User: The target is a cold shock domain-containing protein from Sphingomonas.

Target sequence: MLFGKIQKFDEVSGKGIIKPENGNAELHFEKSAVNWGDATTPKTDRRLSYEVGKNDAGADCAVKLQPA

Starting antibody Fv, numbered sequentially along each chain: VH: QVQLKESGPGLVAPSQSLSITCTVSGFSLTSFDVNWIRQPPGKGLEWLGMIDARGSTYYNSALKSRLSITKDNSKSQVFLKMNSLQTDDTARYYCARAFGFLSPNSLIDYWGQGTLVTVSA VL: DIQMTQTTSSLSASLGDRVTISCRASHDVGKYLNWYQQKPDGTLKLLIYYAKKLDSGVPSRFSGSGSGTDYSLTISNLEQEDVATYFCQQNNNLPYTFGGGTKLEIK

Backbone model:
Amino acid sequence: MLFGKIQKFDEVSGKGIIKPENGNAELHFEKSAVNWGDATTPKTDRRLSYEVGKNDAGADCAVKLQPA
Amino acid sequence: QVQLKESGPGLVAPSQSLSITCTVSGFSLTSFDVNWIRQPPGKGLEWLGMIDARGSTYYNSALKSRLSITKDNSKSQVFLKMNSLQTDDTARYYCARAFGFLSPNSLIDYWGQGTLVTVSA
Amino acid sequence: DIQMTQTTSSLSASLGDRVTISCRASHDVGKYLNWYQQKPDGTLKLLIYYAKKLDSGVPSRFSGSGSGTDYSLTISNLEQEDVATYFCQQNNNLPYTFGGGTKLEIK
């Protein structure tokens, strides 16, 4: 199970960046991949679990992000 | 942690070519863009161009005929080449990571420390 | 090209002061307006993106405002570490362009 924190999130585009705790490369993610539990705006510096998936261009991105 | 580090020649003679290597870590070149920016001594910042995650290149039209940006994803390296240097190309050259919120609206968020290139006869 | 203008090239203030740095675009940049801090050693750091969004790890005494063609950066409770040159930058259109910079000094 992978863990990280949101570094940036842009509400207009619905895109952000997560910094992994394990020192792995930073990944971008989309708002639709995030489960906040209360369905509110993603907050920076909150610890999340996530999985690595692929976007439409075949690049790695974070998916299934949820509170840890 | 995200890092970018430029390695360049330092001193170059006029009419010669410049080659600078940007070595990156903490992110994949297949997921983020890399931009090149320069700053002449005591002056402001000028965007030179970028290579996006897919390998497409975009150049400042004022310099396009002299610039080439390439990368090697597996080596985590981005390369800047500039031909036909003149003394007014003397500047600190930076590479910088960018994240594309709404293409082409790439956000520059991490910078290398820059490398000084002096063009002198 | 979109020209970015910072009319104040240098600014001197005291510790604890509140300062505002202005930036004007020649065309509407749609809030695609960012602020960068350049320390005296030449290192650059993103402070504010999308006109008003504070980058992670940036102190809350930094804030951005504006829309259209007129933007500003405000620094409250100035600290010694804020001695730097501040650049606005638009990423609405290629080529990306920067303001001329505003150098902040503590007197």

Every structure and binding effect here comes from computation, not experiment.

Is a mutant with heavy-chain Phe27 to Tyr, Gly100 to Arg and Tyr110 to Trp, plus light-chain Asp55 to Tyr, predicted to strengthen or weaken binding?

Expert: Predicted to weaken it. Neither version has a reliable pose, so contacts cannot say why. The starting antibody remains the baseline.

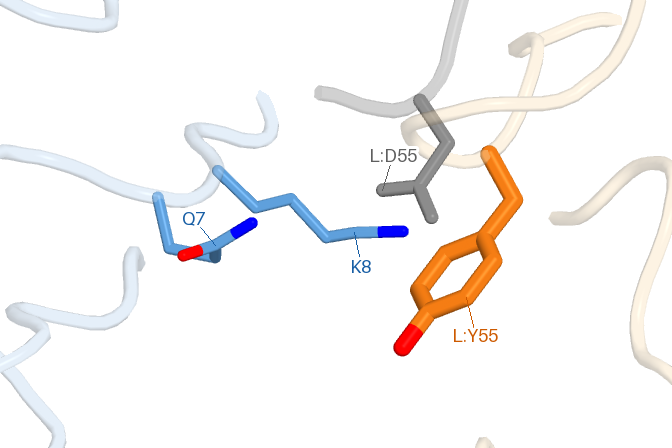
Light-chain Asp55 to Tyr with target Gln7 and Lys8; old side chains are gray, new ones orange and target residues blue. The close-ups each come from a single predicted structure, whose polar contacts are dashed; the discussion ignores those that don't recur across predictions.

User: How do heavy-chain Ala53 to Gly and Phe101 to Tyr look for binding?

Expert: Unremarkable, with predicted binding about unchanged. The pose stays uncertain, and neither mutation is kept.

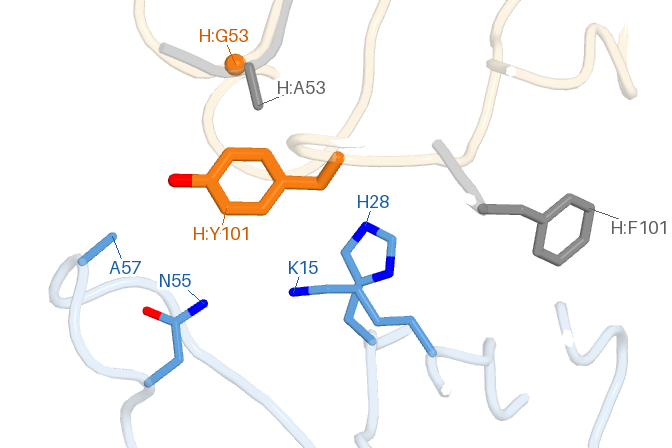
Heavy-chain Phe101 to Tyr and Ala53 to Gly with target Lys15, His28 and Asn55, the old binder overlaid on the new pose.

User: If the baseline acquires heavy-chain Phe101 to Trp and light-chain Ser56 to Asn, which direction does binding move?

Expert: Probably nowhere, so the baseline stands. A pose does emerge: Trp101 in CDR-H3 rests against target Lys15, His28 and Asn55, hydrogen bonding to His28, while Asn56 grazes target Gln7 and Asp45. These contacts bring no clear predicted gain.

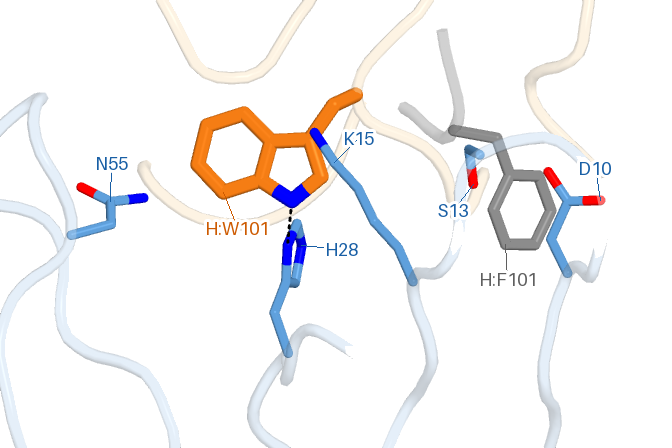
Heavy-chain Phe101 to Trp with target Lys15, His28 and Asn55.

User: Would you expect heavy-chain Phe27 to Met and Tyr110 to Leu, with light-chain Tyr50 to Phe and Asp55 to Gln, to loosen the antibody's hold?

Expert: Yes, the predicted hold loosens, and they are dropped. No dependable pose explains the loss.

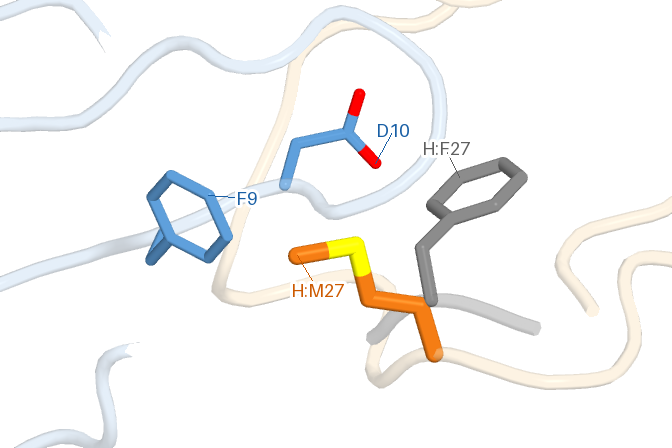
Heavy-chain Phe27 to Met with target Phe9 and Asp10, the old binder overlaid on the new pose.

User: Heavy-chain Leu102 to Tyr and Leu107 to Val: good idea or bad idea?

Expert: Bad idea, as modelled; binding drops. The placement of these CDR-H3 residues is unresolved, and both leucines stay.

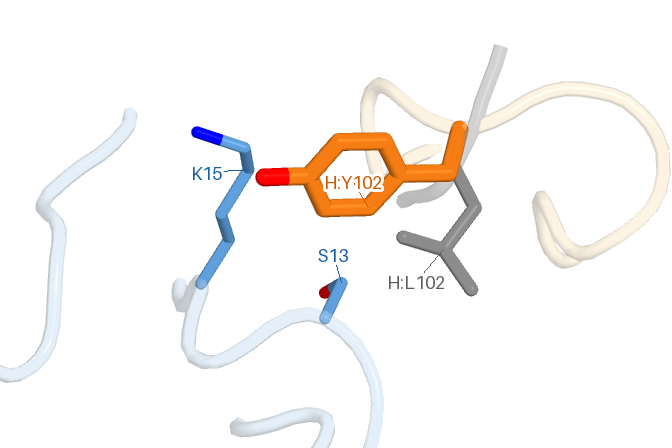
Heavy-chain Leu102 to Tyr with target Ser13 and Lys15.

User: Would a mutant with heavy-chain Ser31 to Glu, Phe99 to Gln, Phe101 to Tyr and Asp109 to Glu beat the baseline?

Expert: Probably not; it is predicted to fall short and is discarded. Again, there are no trustworthy contacts to interpret.

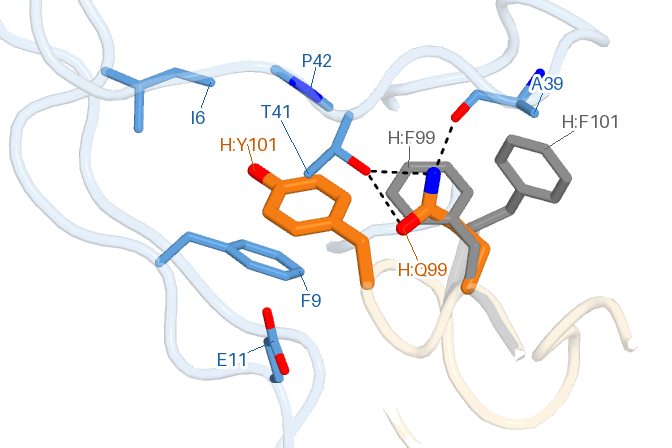
Heavy-chain Phe99 to Gln and Phe101 to Tyr with target Phe9, Glu11 and Thr41, the old binder overlaid on the new pose.

User: Does heavy-chain Phe101 to Tyr with light-chain Tyr50 to Asn strengthen or weaken binding?

Expert: Neither; predicted binding stays about level, and the baseline holds. In the pose that appears, Tyr101 lies against target His28 and Asn55, hydrogen bonding to Asn55 and, through backbone, to Lys15. Asn50 only brushes target Asp10 and Glu11.

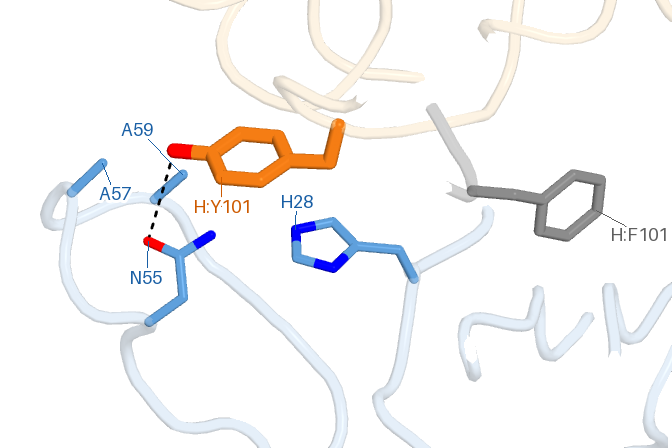
Heavy-chain Phe101 to Tyr with target His28 and Asn55, the old binder overlaid on the new pose.

User: How about heavy-chain Ser28 to Trp, Ser31 to Asp and Phe32 to Trp, with light-chain Tyr50 to Asn?

Expert: Little changes in predicted binding, so none is kept. In CDR-H1, Trp32 covers target Ile17, Glu26 and His28, and Asp31 makes a backbone hydrogen bond to His28, but Trp28 finds no lasting partner. Light-chain Asn50 hydrogen bonds to target Asp10.

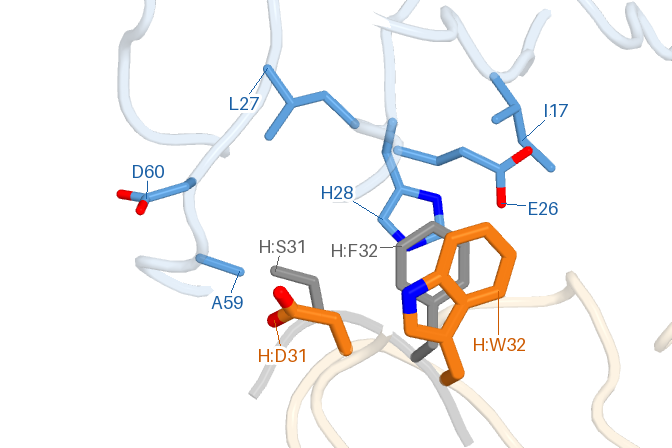
Heavy-chain Phe32 to Trp and Ser31 to Asp with target Ile17, Glu26 and His28.

User: Where does binding go with heavy-chain Ser28 to Asn, Gly100 to Asn and Tyr110 to Phe, plus light-chain Tyr50 to Leu?

Expert: Upward, most likely, making this the new baseline. A defined pose replaces the uncertain one, with Leu50 in CDR-L2 against target Asp10. The others make glancing contact with the target: Asn28 with Ala25 and Asp60, Asn100 with Lys15, and Phe110 with Lys8 and Glu26. They may help by shaping the loops, but none can be credited alone.

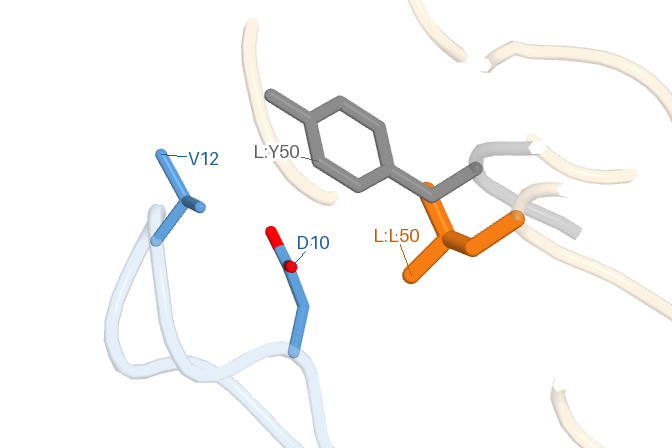
Light-chain Tyr50 to Leu with target Asp10 and Val12.

User: Would heavy-chain Gly26 to Glu, Arg97 to Gly and Leu107 to Gly, with light-chain Ser56 to Asp, loosen the hold?

Expert: Yes, greatly, in the prediction, so they are rejected. The pose dissolves. In the baseline, heavy-chain Gly26 shares a backbone hydrogen bond with target Glu26, and Arg97 forms a salt bridge with that same glutamate. Leu107 leans on target Lys8, and Ser56 skims Gln7. Removing the arginine while adding an acid nearby plausibly turns attraction into repulsion.

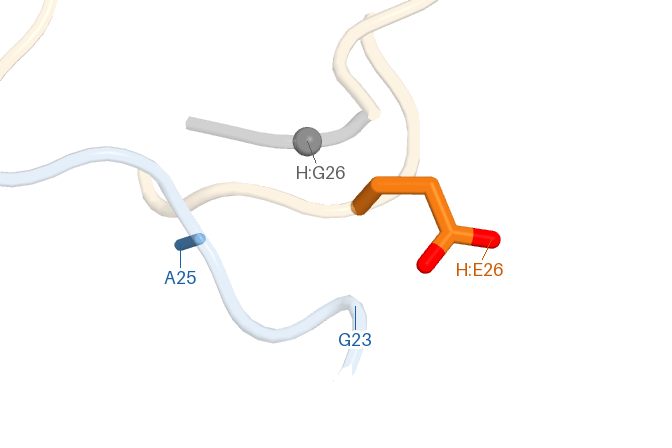
Heavy-chain Gly26 to Glu with target Gly23 and Ala25, the mutant overlaid on the earlier pose.

User: Heavy-chain Phe27 to Asp, Arg97 to Tyr and Phe99 to Pro, with light-chain Ser56 to Gln: good idea or bad?

Expert: Bad idea; predicted affinity falls sharply, and the baseline stays. No stable pose survives. Tyrosine cannot replace Arg97's charge, and proline probably cannot cover target Lys15, Gly16, Ile17 and His28 as Phe99 does. Phe27 and Ser56 have only marginal contacts to lose.

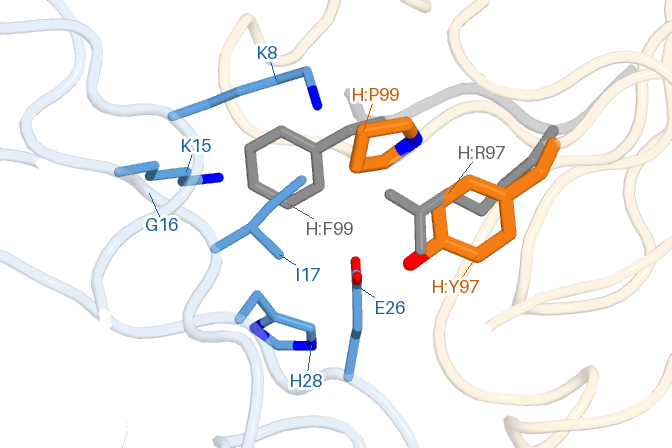
Heavy-chain Phe99 to Pro and Arg97 to Tyr with target Ile17, Glu26 and His28, the mutant overlaid on the earlier pose.

User: Would heavy-chain Phe27 to Leu, Ser31 to Arg, Phe99 to Met and Phe110 to Tyr beat the baseline?

Expert: Probably not; the mutant is predicted to fall far short and is set aside. The pose is lost even with Arg97 intact. Ser31 sits close to target His28, Ala59 and Asp60, where arginine may be too bulky, though any of these mutations could be responsible.

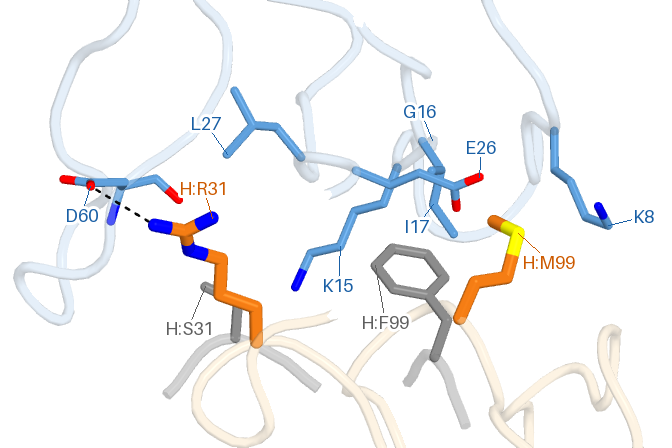
Heavy-chain Phe99 to Met and Ser31 to Arg with target Lys15, Ile17 and Asp60.

User: Is heavy-chain Ser31 to Gly with light-chain Ser56 to Pro predicted to strengthen or weaken binding?

Expert: Predicted to strengthen it, and both join the baseline. Gly31 keeps only serine's light touch on target His28, while Pro56 presses against target Gln7, which serine just skims. Proline's ring may supply packing surface, or glycine may let CDR-H1 settle.

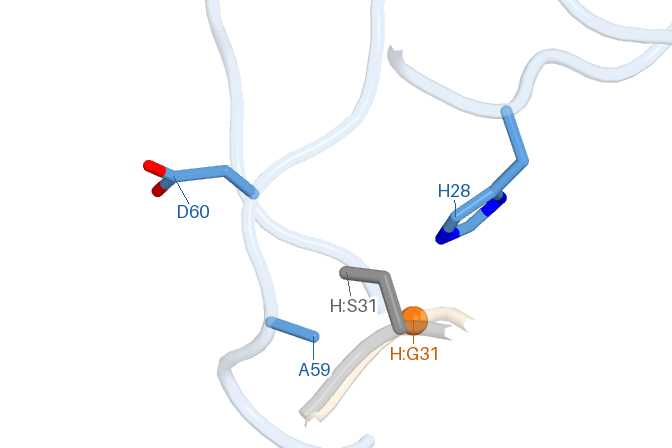
Heavy-chain Ser31 to Gly with target His28, Ala59 and Asp60.

User: How do heavy-chain Gly26 to Tyr and light-chain Leu50 to Tyr look?

Expert: Promising: predicted binding improves, and both are kept. Tyr26 preserves the backbone hydrogen bond with target Glu26 and adds packing on Gly23, whose lack of a side chain leaves room for a ring. That may outweigh the light chain's losses: the restored Tyr50 gives up leucine's faint contact with target Asp10, Lys53 loses its hydrogen bond to the target Phe9 backbone, and Pro56 no longer packs against Gln7.

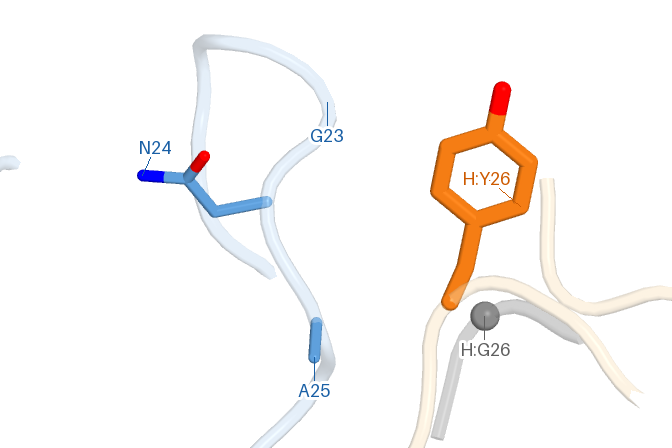
Heavy-chain Gly26 to Tyr with target Gly23, Asn24 and Ala25.

User: Which way does binding move with heavy-chain Phe99 to Ile and Leu102 to Tyr, plus light-chain Tyr32 to Phe and Asn93 to Lys?

Expert: Most likely upward, and all four enter the baseline. Where Leu102 meets only target Ser13, Tyr102 spans Asp10, Val12 and Ser13 and hydrogen bonds to Asp10. Ile99 keeps target Ile17 but releases Lys15 and His28, and heavy-chain Gly31 and Phe32 now engage His28. The light-chain positions have no persistent target contact before or after. Tyr102 is a plausible contributor, but it also appears in an earlier, weaker mutant, so context may matter.

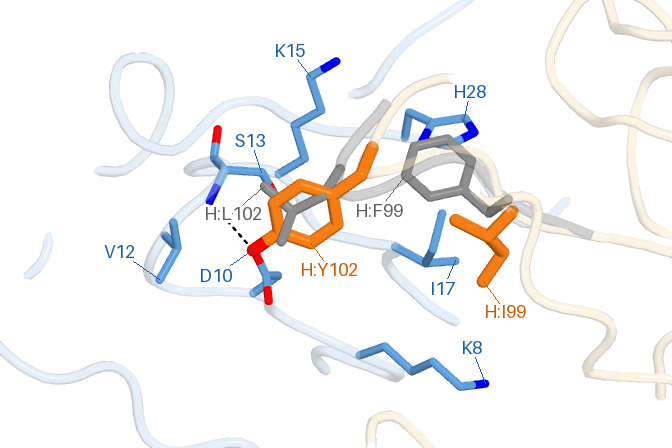
Heavy-chain Phe99 to Ile and Leu102 to Tyr with target Asp10, Val12, Ser13 and Ile17.

User: Would you expect heavy-chain Phe27 to Tyr and Asp109 to Tyr to loosen the hold?

Expert: Yes, the modelled hold loosens drastically, so neither is kept. The pose becomes unreliable. Phe27 only grazes target Ala25 and Glu26, but Asp109 packs against target Lys8 and forms a salt bridge with it. Neutral tyrosine cannot, which may leave that lysine poorly compensated beside heavy-chain Arg97.

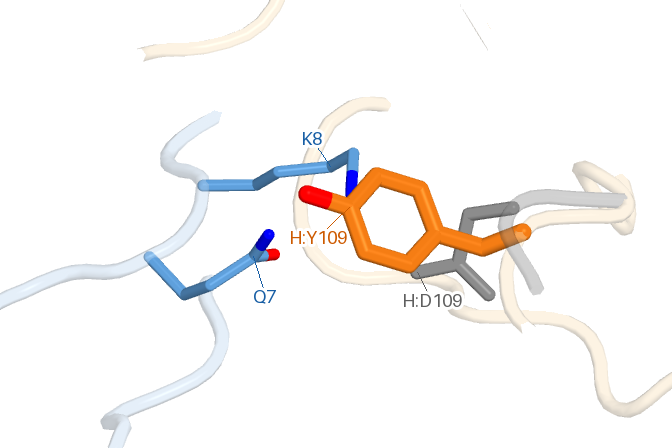
Heavy-chain Asp109 to Tyr with target Gln7 and Lys8, the mutant overlaid on the earlier pose.

User: Heavy-chain Phe27 to Arg and Phe32 to Trp: good idea or bad?

Expert: Bad idea; predicted binding drops steeply, and the baseline stands. Trp32 meets the same target residues as Phe32: Ile17, Glu26 and His28. Arg27, however, loses phenylalanine's slight contacts, heavy-chain Val2 leaves target Glu26, and Tyr26 loses both its Gly23 packing and its backbone hydrogen bond. Phe27 may therefore brace CDR-H1, though it is never mutated alone.

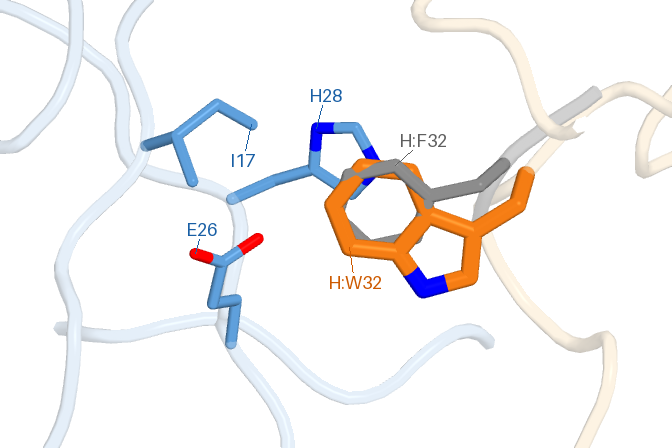
Heavy-chain Phe32 to Trp with target Ile17, Glu26 and His28.

User: Which design is best overall, and what does this target want?

Expert: The last baseline is predicted to bind far better than the start, with moderate confidence in its interface. It carries heavy-chain Tyr26, Asn28, Gly31, Ile99, Asn100, Tyr102 and Phe110, and light-chain Phe32, Pro56 and Lys93.

Its sequence: VH: QVQLKESGPGLVAPSQSLSITCTVSYFNLTGFDVNWIRQPPGKGLEWLGMIDARGSTYYNSALKSRLSITKDNSKSQVFLKMNSLQTDDTARYYCARAINFYSPNSLIDFWGQGTLVTVSA VL: DIQMTQTTSSLSASLGDRVTISCRASHDVGKFLNWYQQKPDGTLKLLIYYAKKLDPGVPSRFSGSGSGTDYSLTISNLEQEDVATYFCQQNNKLPYTFGGGTKLEIK

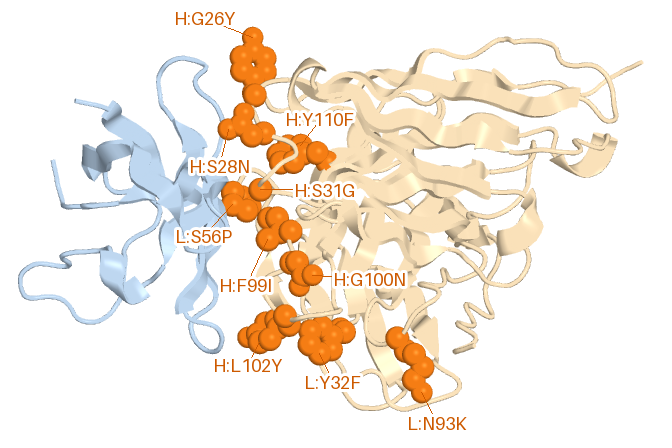
The final complex, target pale blue and binder pale orange, with side chains that differ from the start as orange spheres.

The predictions favor matched charges around a hydrophobic patch. Target Lys8 takes salt bridges from heavy-chain Asp109 and light-chain Asp55, with light-chain Tyr49 alongside. Target Glu26 pairs with heavy-chain Arg97, and target Asp10 with light-chain Lys53. Between these, heavy-chain Phe32, Ile99 and Phe101 cover target Ile17.

At the edges, the predictions favor heavy-chain tyrosines at 26, against target Gly23, and at 102, where ring and hydroxyl suit the Asp10 to Ser13 stretch. They also favor a small heavy-chain residue 31 whose backbone can reach target His28. They argue against removing the charge of heavy-chain Arg97 or Asp109, or replacing heavy-chain Phe27, although each warning comes from mutants with several changes.